The target is an ArsR family transcriptional regulator from the DPANN group of archaea. The site considered here is mostly helical, with neighbouring loops that include the N-terminus.

Target sequence: MKSLFLKKQGTTPRNKVLDFLITYQELDYSLKEIAKLSGAGYSTIKILIKKLVKDRWVAPTRKISKIILYKLNVNNPEVKKFIEFYWEVIENEIQGREKVPVKDDFKSSSMKGLAVSAREV

Starting binder, a nanobody (VHH): QVQLVESGGGLVQPGGSLRLSCAASGFTLSTYLLNWYRQVPGQGLEWVTSIYSNGGTRYADSVKGRFTVSRDNPKSTVSLQMNSLKPEDTGVYYCMAIQSYPSFTTHWGQGTQVTVSS

The two are predicted to dock like this:
Amino acid sequence: MKSLFLKKQGTTPRNKVLDFLITYQELDYSLKEIAKLSGAGYSTIKILIKKLVKDRWVAPTRKISKIILYKLNVNNPEVKKFIEFYWEVIENEIQGREKVPVKDDFKSSSMKGLAVSAREV
Amino acid sequence: QVQLVESGGGLVQPGGSLRLSCAASGFTLSTYLLNWYRQVPGQGLEWVTSIYSNGGTRYADSVKGRFTVSRDNPKSTVSLQMNSLKPEDTGVYYCMAIQSYPSFTTHWGQGTQVTVSS
Repeated sequence: MKSLFLKKQGTTPRNKVLDFLITYQELDYSLKEIAKLSGAGYSTIKILIKKLVKDRWVAPTRKISKIILYKLNVNNPEVKKFIEFYWEVIENEIQGREKVPVKDDFKSSSMKGLAVSAREV
Repeated sequence: QVQLVESGGGLVQPGGSLRLSCAASGFTLSTYLLNWYRQVPGQGLEWVTSIYSNGGTRYADSVKGRFTVSRDNPKSTVSLQMNSLKPEDTGVYYCMAIQSYPSFTTHWGQGTQVTVSS
């Protein structure tokens, strides 16, 4: 299944990168790693990361040889609010699904026949 | 194989405390958003609390100040300390793990019953 955040907010390169960086916010990454792991094109990532650094959403952290590593700037108040929004999007979508798991030998969790869900307004 | 198993539920008097535990296996807990949900009879699932991969927490208004969520990544567990329990806290409590990247994946535990009654 595609990322729920991307499904709801669109699969733009910016959303792909932020989806990845928020999930793995504890580490820093090279541009090549961000492109590979986010699924956005490398040339797009080069332009996007420059903009995110200018906007203080991403920060350079260290340089290993000639490679600069980048990290989500979780101290930026805009980023903090966006992370809250990010998880709220995901939680609201799950709330709309309201699935109760059953014992099942399927590889992914699924509800057997009847989902215990209440569609509350 | 991914699995979440809740434990620690039971019968407790109003004002009492319980500590729920959720043991994870088959995945790296540290990159997941962990949640507790509860199912009250006759109602849908209610979100109770979340603990982010970076340790940040959020609580439903109905449990703020009474419940504390924590995670222990080396032990692959998430816990819910429930204090000052009320009859309206009665329900089946589910542990749930979310990963959005690279694809949306959810894992649910089987649930553990909490009953707050005299």

All structures and binding effects below are computed, and none is measured. Numbering runs sequentially along each chain and follows no antibody scheme. Every change is made in the binder and judged against the baseline, the best design so far.

What is the predicted binding outcome of L33A, in CDR1, when the starting design has no reliable placement on the target?

Prediction: A reduction. The variant cannot be placed reliably either, so no contacts explain the result. The starting design remains the baseline.

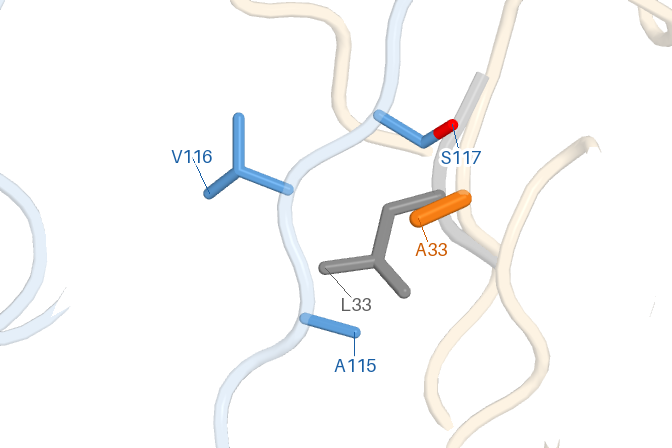
L33A near target A115, V116 and S117, with the old binder laid onto the new pose (old side chain gray, new one orange, target residues blue). In every panel, a dashed line is a polar contact in that particular model; the text follows the consensus of the predictions, so the two can differ.

Relative to that same baseline, is the CDR3 variant S103E predicted to be a tighter or a looser binder?

Prediction: Tighter. The binder now has a defined placement, with E103 just grazing target K2 and S3. Attraction between the glutamate and the lysine may help, though such light contact is thin evidence. S103E joins the baseline.

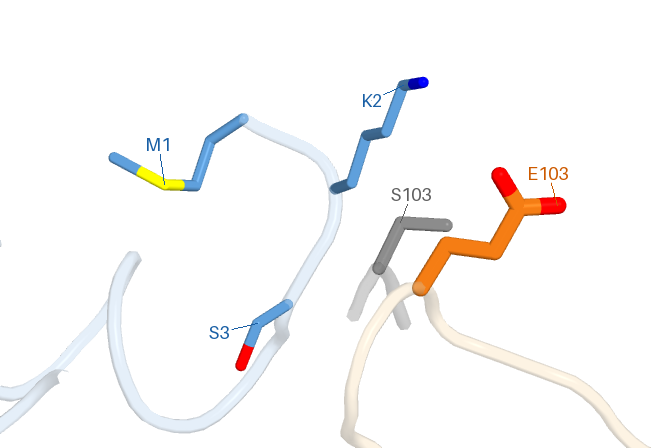
S103E beside target M1, K2 and S3.

Binder L33 now rests against target W87 and E91. In this setting, is L33A tolerated without loss of predicted affinity?

Prediction: No, much affinity is lost. The complex no longer has a dependable arrangement. Alanine is probably too short to cover the tryptophan ring as leucine does.

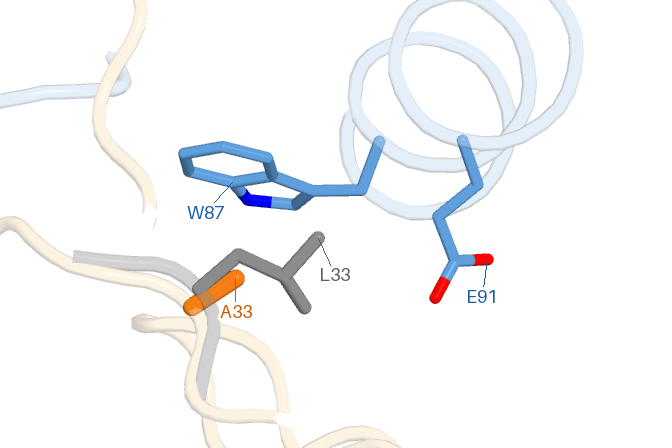
L33A on the baseline pose, with target W87 and E91.

Binder N54, in CDR2, lies against target I83. Is N54D a gain or a loss for modelled binding?

Prediction: Seemingly a large loss. The binder's placement becomes uncertain. Aspartate is close to asparagine in shape, so the likely problem is a negative charge beside a nonpolar residue on a glutamate-rich helix.

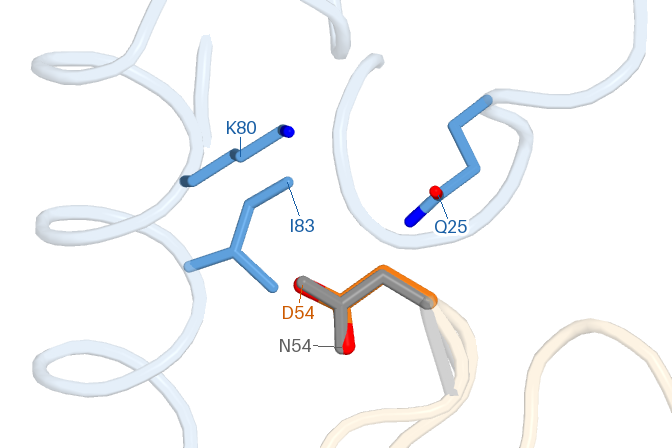
N54D on the baseline pose, with target Q25, K80 and I83.

L33G removes the side chain that meets target W87 and E91. Would it be worth keeping for predicted binding?

Prediction: No, binding declines sharply. No trustworthy complex emerges. As with alanine, lost nonpolar contact is a likely cause, and glycine may also loosen the backbone.

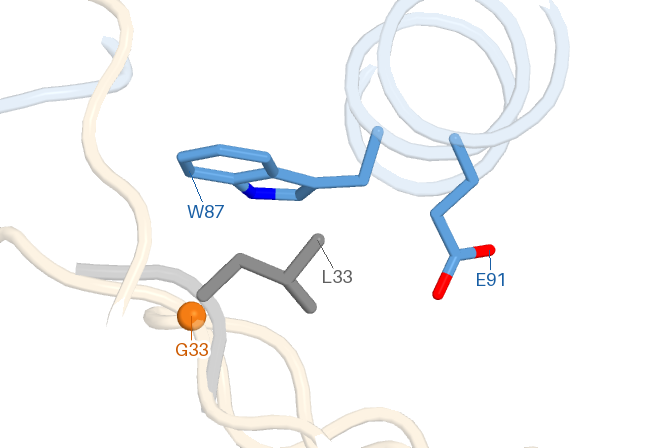
L33G on the baseline pose, with target W87 and E91.

Binder Y32, in CDR1, only brushes target W87. What is the expected binding outcome of Y32G?

Prediction: A large reduction. The binder loses its defined position, which so faint a contact does not explain. The tyrosine may instead support the shape of the binder's own loops.

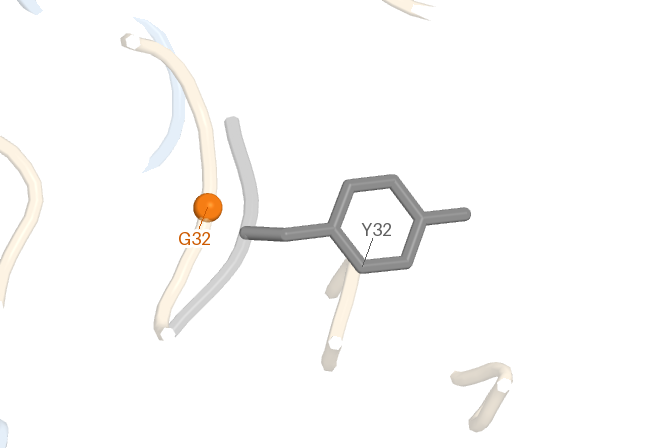
Y32G, with no target residue close enough to be drawn.

Binder R58, in CDR2, forms a salt bridge with target E91. Is R58V predicted to bind more tightly or more loosely?

Prediction: Far more loosely. The variant cannot be positioned with confidence. Valine has neither the charge nor the reach of arginine, which suggests that the salt bridge matters.

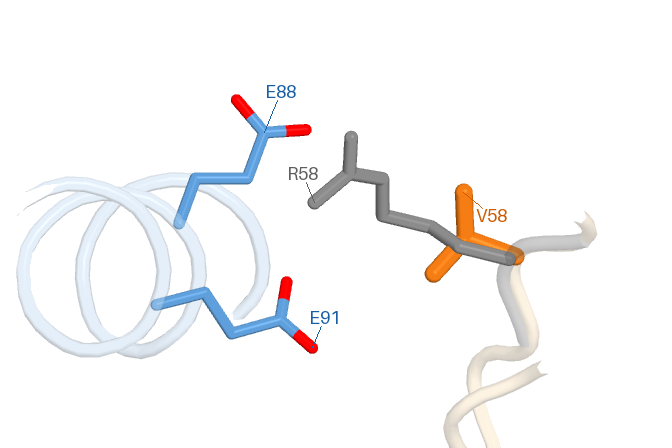
R58V on the baseline pose, with target E88 and E91.

Binder Q99, in CDR3, sits against target T23. Is Q99M tolerated without loss of computed affinity?

Prediction: No, affinity falls steeply. There is no reliable complex to inspect. Methionine is similar in length, so the polar amide of glutamine may matter, even though it shows no hydrogen bond to the target.

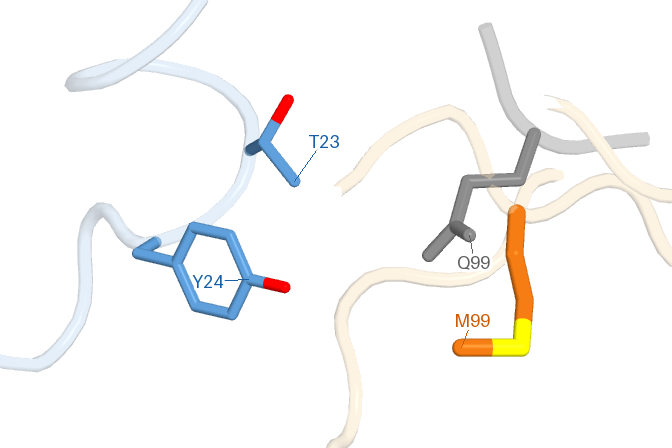
Q99M beside target T23 and Y24.

L33T puts threonine where leucine contacts target W87 and E91. Is this a gain or a loss for predicted binding?

Prediction: Seemingly a large loss. The placement is again unresolved. Threonine is shorter and more polar than leucine, and probably covers the tryptophan poorly.

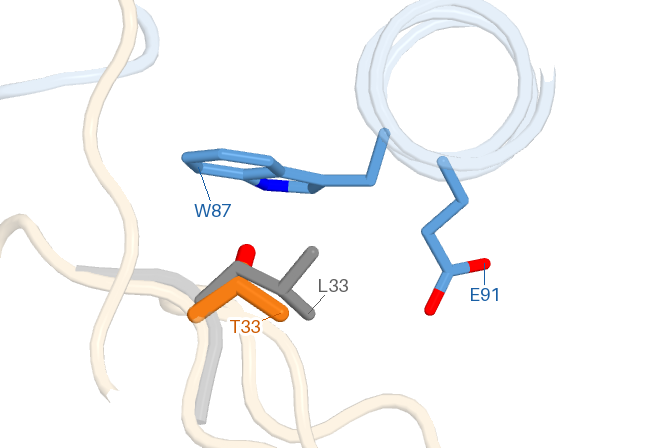
L33T on the baseline pose, with target W87 and E91.

N54G removes the side chain that touches target I83. Would it be worth keeping for modelled binding?

Prediction: Not especially; binding barely changes. The binder shifts, G54 grazes target Q25, and binder S53 loses its hydrogen bond to target W87. The asparagine seems dispensable here, which supports charge as the trouble with N54D. The baseline keeps N54.

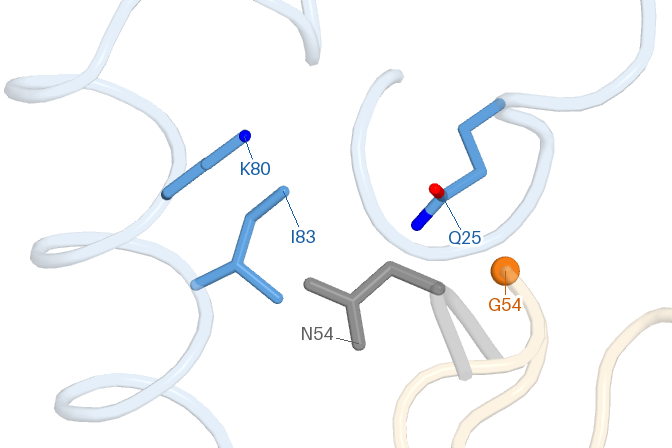
N54G near target Q25, K80 and I83.

Binder S53, in CDR2, lies against target W87 and hydrogen-bonds to it. What is the predicted binding outcome of S53N?

Prediction: A large improvement. N53 keeps both interactions and adds hydrogen bonds to target Q25 and the backbone of target I22. Its amide reaches farther than a hydroxyl and has separate donor and acceptor atoms, probably letting it bridge these parts of the target. S53N joins S103E in the baseline.

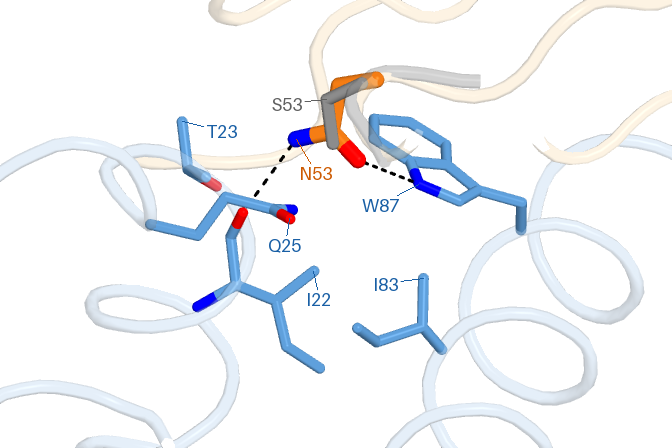
S53N among target I22, T23, Q25, I83 and W87.

Binder S50, in CDR2, hydrogen-bonds to target E91. Is S50R expected to be a tighter or a looser binder than the baseline?

Prediction: Much looser. The binder adopts a different pose, with R50 against target W87. Arginine could pair with glutamate in principle, but it is probably too bulky for the space that serine occupies.

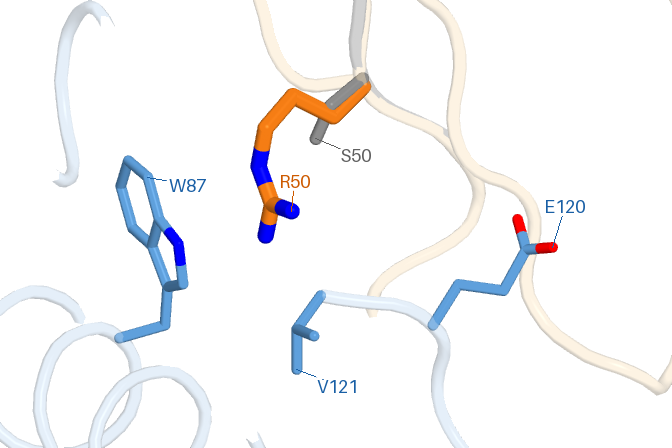
S50R with target W87, E120 and V121, the old binder laid onto the new pose.

S50Y replaces the same partner of target E91 with tyrosine. Is it tolerated without loss of predicted affinity?

Prediction: No, affinity is lost. Y50 leans on target E91 and hydrogen-bonds to target E88. As the binder shifts, its R58 salt bridge moves from target E91 to E84, and binder L45 and N54 lose contact with target V100 and I83, respectively. The large ring seems to push the interface out of register.

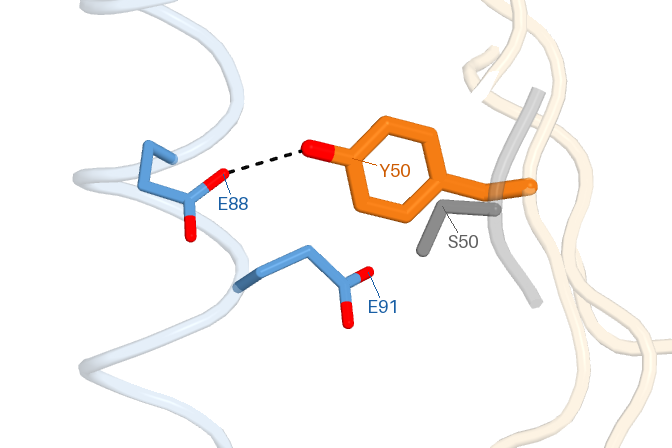
S50Y beside target E88 and E91.

Binder N53 hydrogen-bonds to target Q25, W87 and the I22 backbone. Is N53Q a gain or a loss for computed binding?

Prediction: Seemingly a large loss. Q53 keeps those bonds and adds one to the backbone of target T23, but rests against target Q25 instead of W87. The binder shifts, losing the bond from its S50 to target E91 and the contacts of its Y52 and N54 with target E84 and I83. The extra methylene probably preserves local bonds at its neighbours' expense.

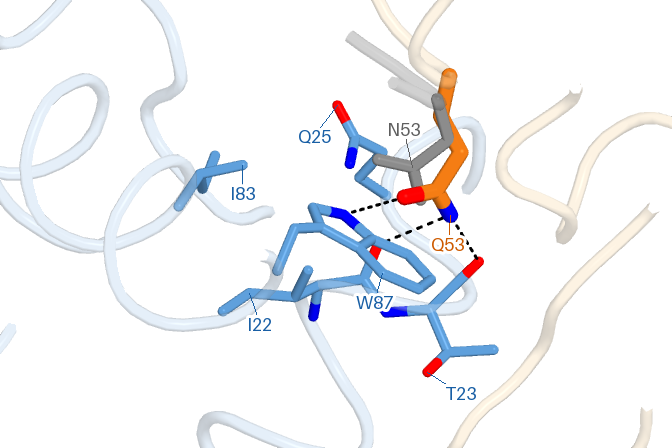
N53Q among target I22, T23, Q25, I83 and W87.

Binder F104, in CDR3, contacts target L4, I94 and A118 and shares a backbone hydrogen bond with target K2. Would F104L be worth keeping for predicted binding?

Prediction: Yes, binding improves with it. L104 retains only the contacts with target L4 and I94. In the shifted pose, binder framework residue W47 meets target Q95, while binder Y94 and W108 leave target V100. The smaller hydrophobic side chain may let the binder settle more comfortably. F104L joins the baseline.

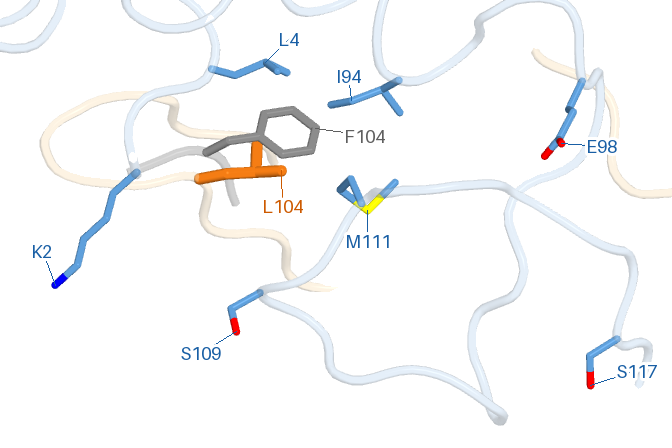
F104L with nearby target residues including K2, L4, I94 and M111.

Binder L33 contacts target W87 in this baseline. What is the modelled binding outcome of L33W?

Prediction: A large reduction. W33 touches target W87 and I90, and the shifted binder gains contacts that include hydrogen bonds to the target backbone at T23 and S38. However, binder S50, Y52 and N53 lose their links to target E91, E84 and Q25, respectively. Since smaller residues also fare poorly, this position seems to need something close to leucine in size.

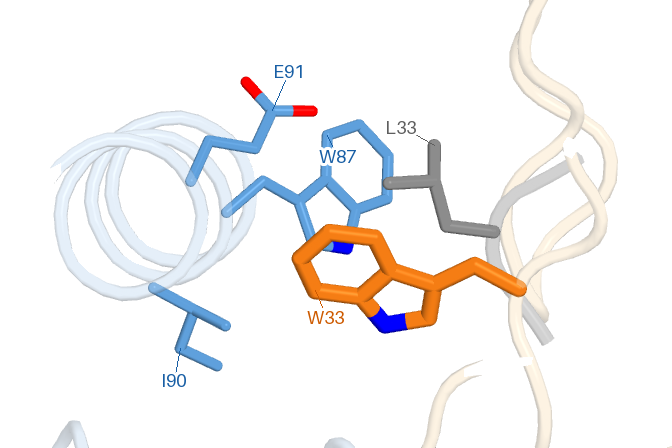
L33W beside target W87, I90 and E91.

Binder Y101, in CDR3, nestles among target D19, F20, T23, Y24 and L37 and hydrogen-bonds to the L37 backbone. Is Y101L predicted to bind more tightly or more loosely?

Prediction: Neither; affinity roughly matches the baseline. L101 contacts target S3, D19, T23 and Y24. Among other rearrangements, binder N35 replaces S50 as a hydrogen-bond partner of target E91, and binder W47 leaves target Q95. Leucine may cover enough of the patch for gains and losses to cancel. The baseline keeps Y101.

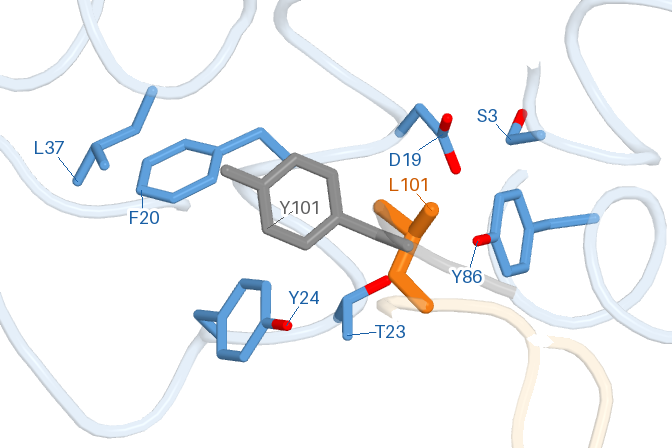
Y101L among target S3, D19, F20, T23, Y24 and L37.

Binder Y52, in CDR2, lies against target E84 and W87 and hydrogen-bonds to target E91. Is Y52F tolerated without loss of expected affinity?

Prediction: No, affinity drops sharply. The variant has no dependable placement. Only the hydroxyl is removed, so its bond to target E91 is probably important.

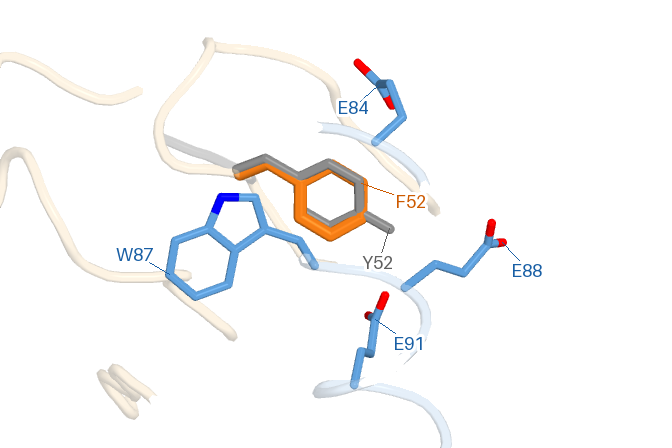
Y52F on the baseline pose, with target E84, W87, E88 and E91.

Binder G56, in CDR2, makes no consistent contact with the target. Is G56S a gain or a loss for predicted binding?

Prediction: Seemingly a gain. S56 touches target E84 and hydrogen-bonds to it, and a shift brings binder Y52 against target E88. A small, neutral hydrogen-bond donor appears to suit this acidic surface. G56S is carried forward.

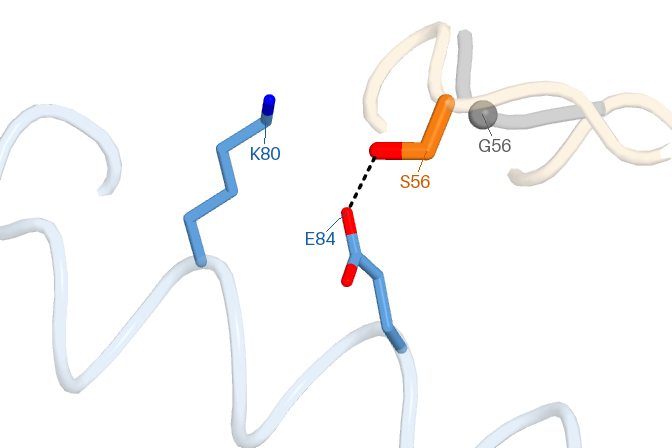
G56S beside target K80 and E84.

The best design overall is S53N+G56S+S103E+F104L. It is predicted to bind far better than the starting design, and its interface is modelled with confidence.

Final sequence: QVQLVESGGGLVQPGGSLRLSCAASGFTLSTYLLNWYRQVPGQGLEWVTSIYNNGSTRYADSVKGRFTVSRDNPKSTVSLQMNSLKPEDTGVYYCMAIQSYPELTTHWGQGTQVTVSS

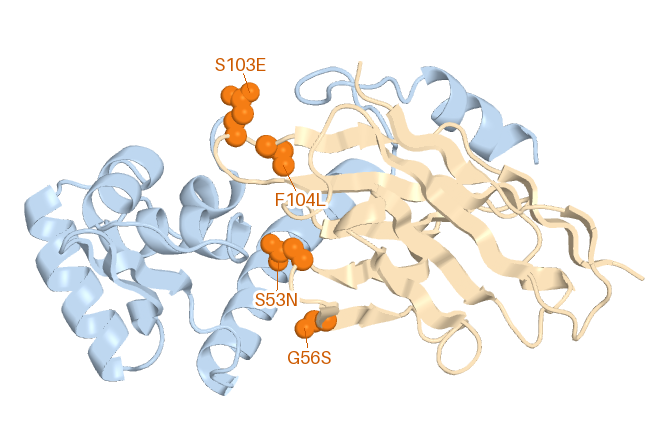
The whole final complex, with the target pale blue, the binder pale orange and the side chains that differ from the start as orange spheres.

The predictions favor a binder that surrounds target W87 and offers polar partners to the nearby glutamates. Binder position 33 prefers the medium-sized, nonpolar leucine. In CDR2, the small hydroxyl side chain of S50, the tyrosine hydroxyl of Y52 and the positive charge of R58 converge on target E91. Asparagine at binder position 53 has the length to link target I22, Q25 and W87, while serine at 56 reaches target E84.

In CDR3, the predictions favor glutamine at 103's neighbour position 99, against target T23, glutamate at 103 beside target K2, and leucine at 104 against target L4 and I94. There is some freedom at binder position 101, which accepts leucine, and at 54, which accepts glycine in the S53 background.

They argue against shrinking or greatly enlarging binder L33, adding bulk at 50, lengthening 53 or placing a negative charge at 54. They also disfavor removing the side chain of Y32, the hydroxyl of Y52, the charge of R58 or the amide of Q99. New contacts at one position seem to be worth little if they displace the binder's CDR2 network around target W87 and E91.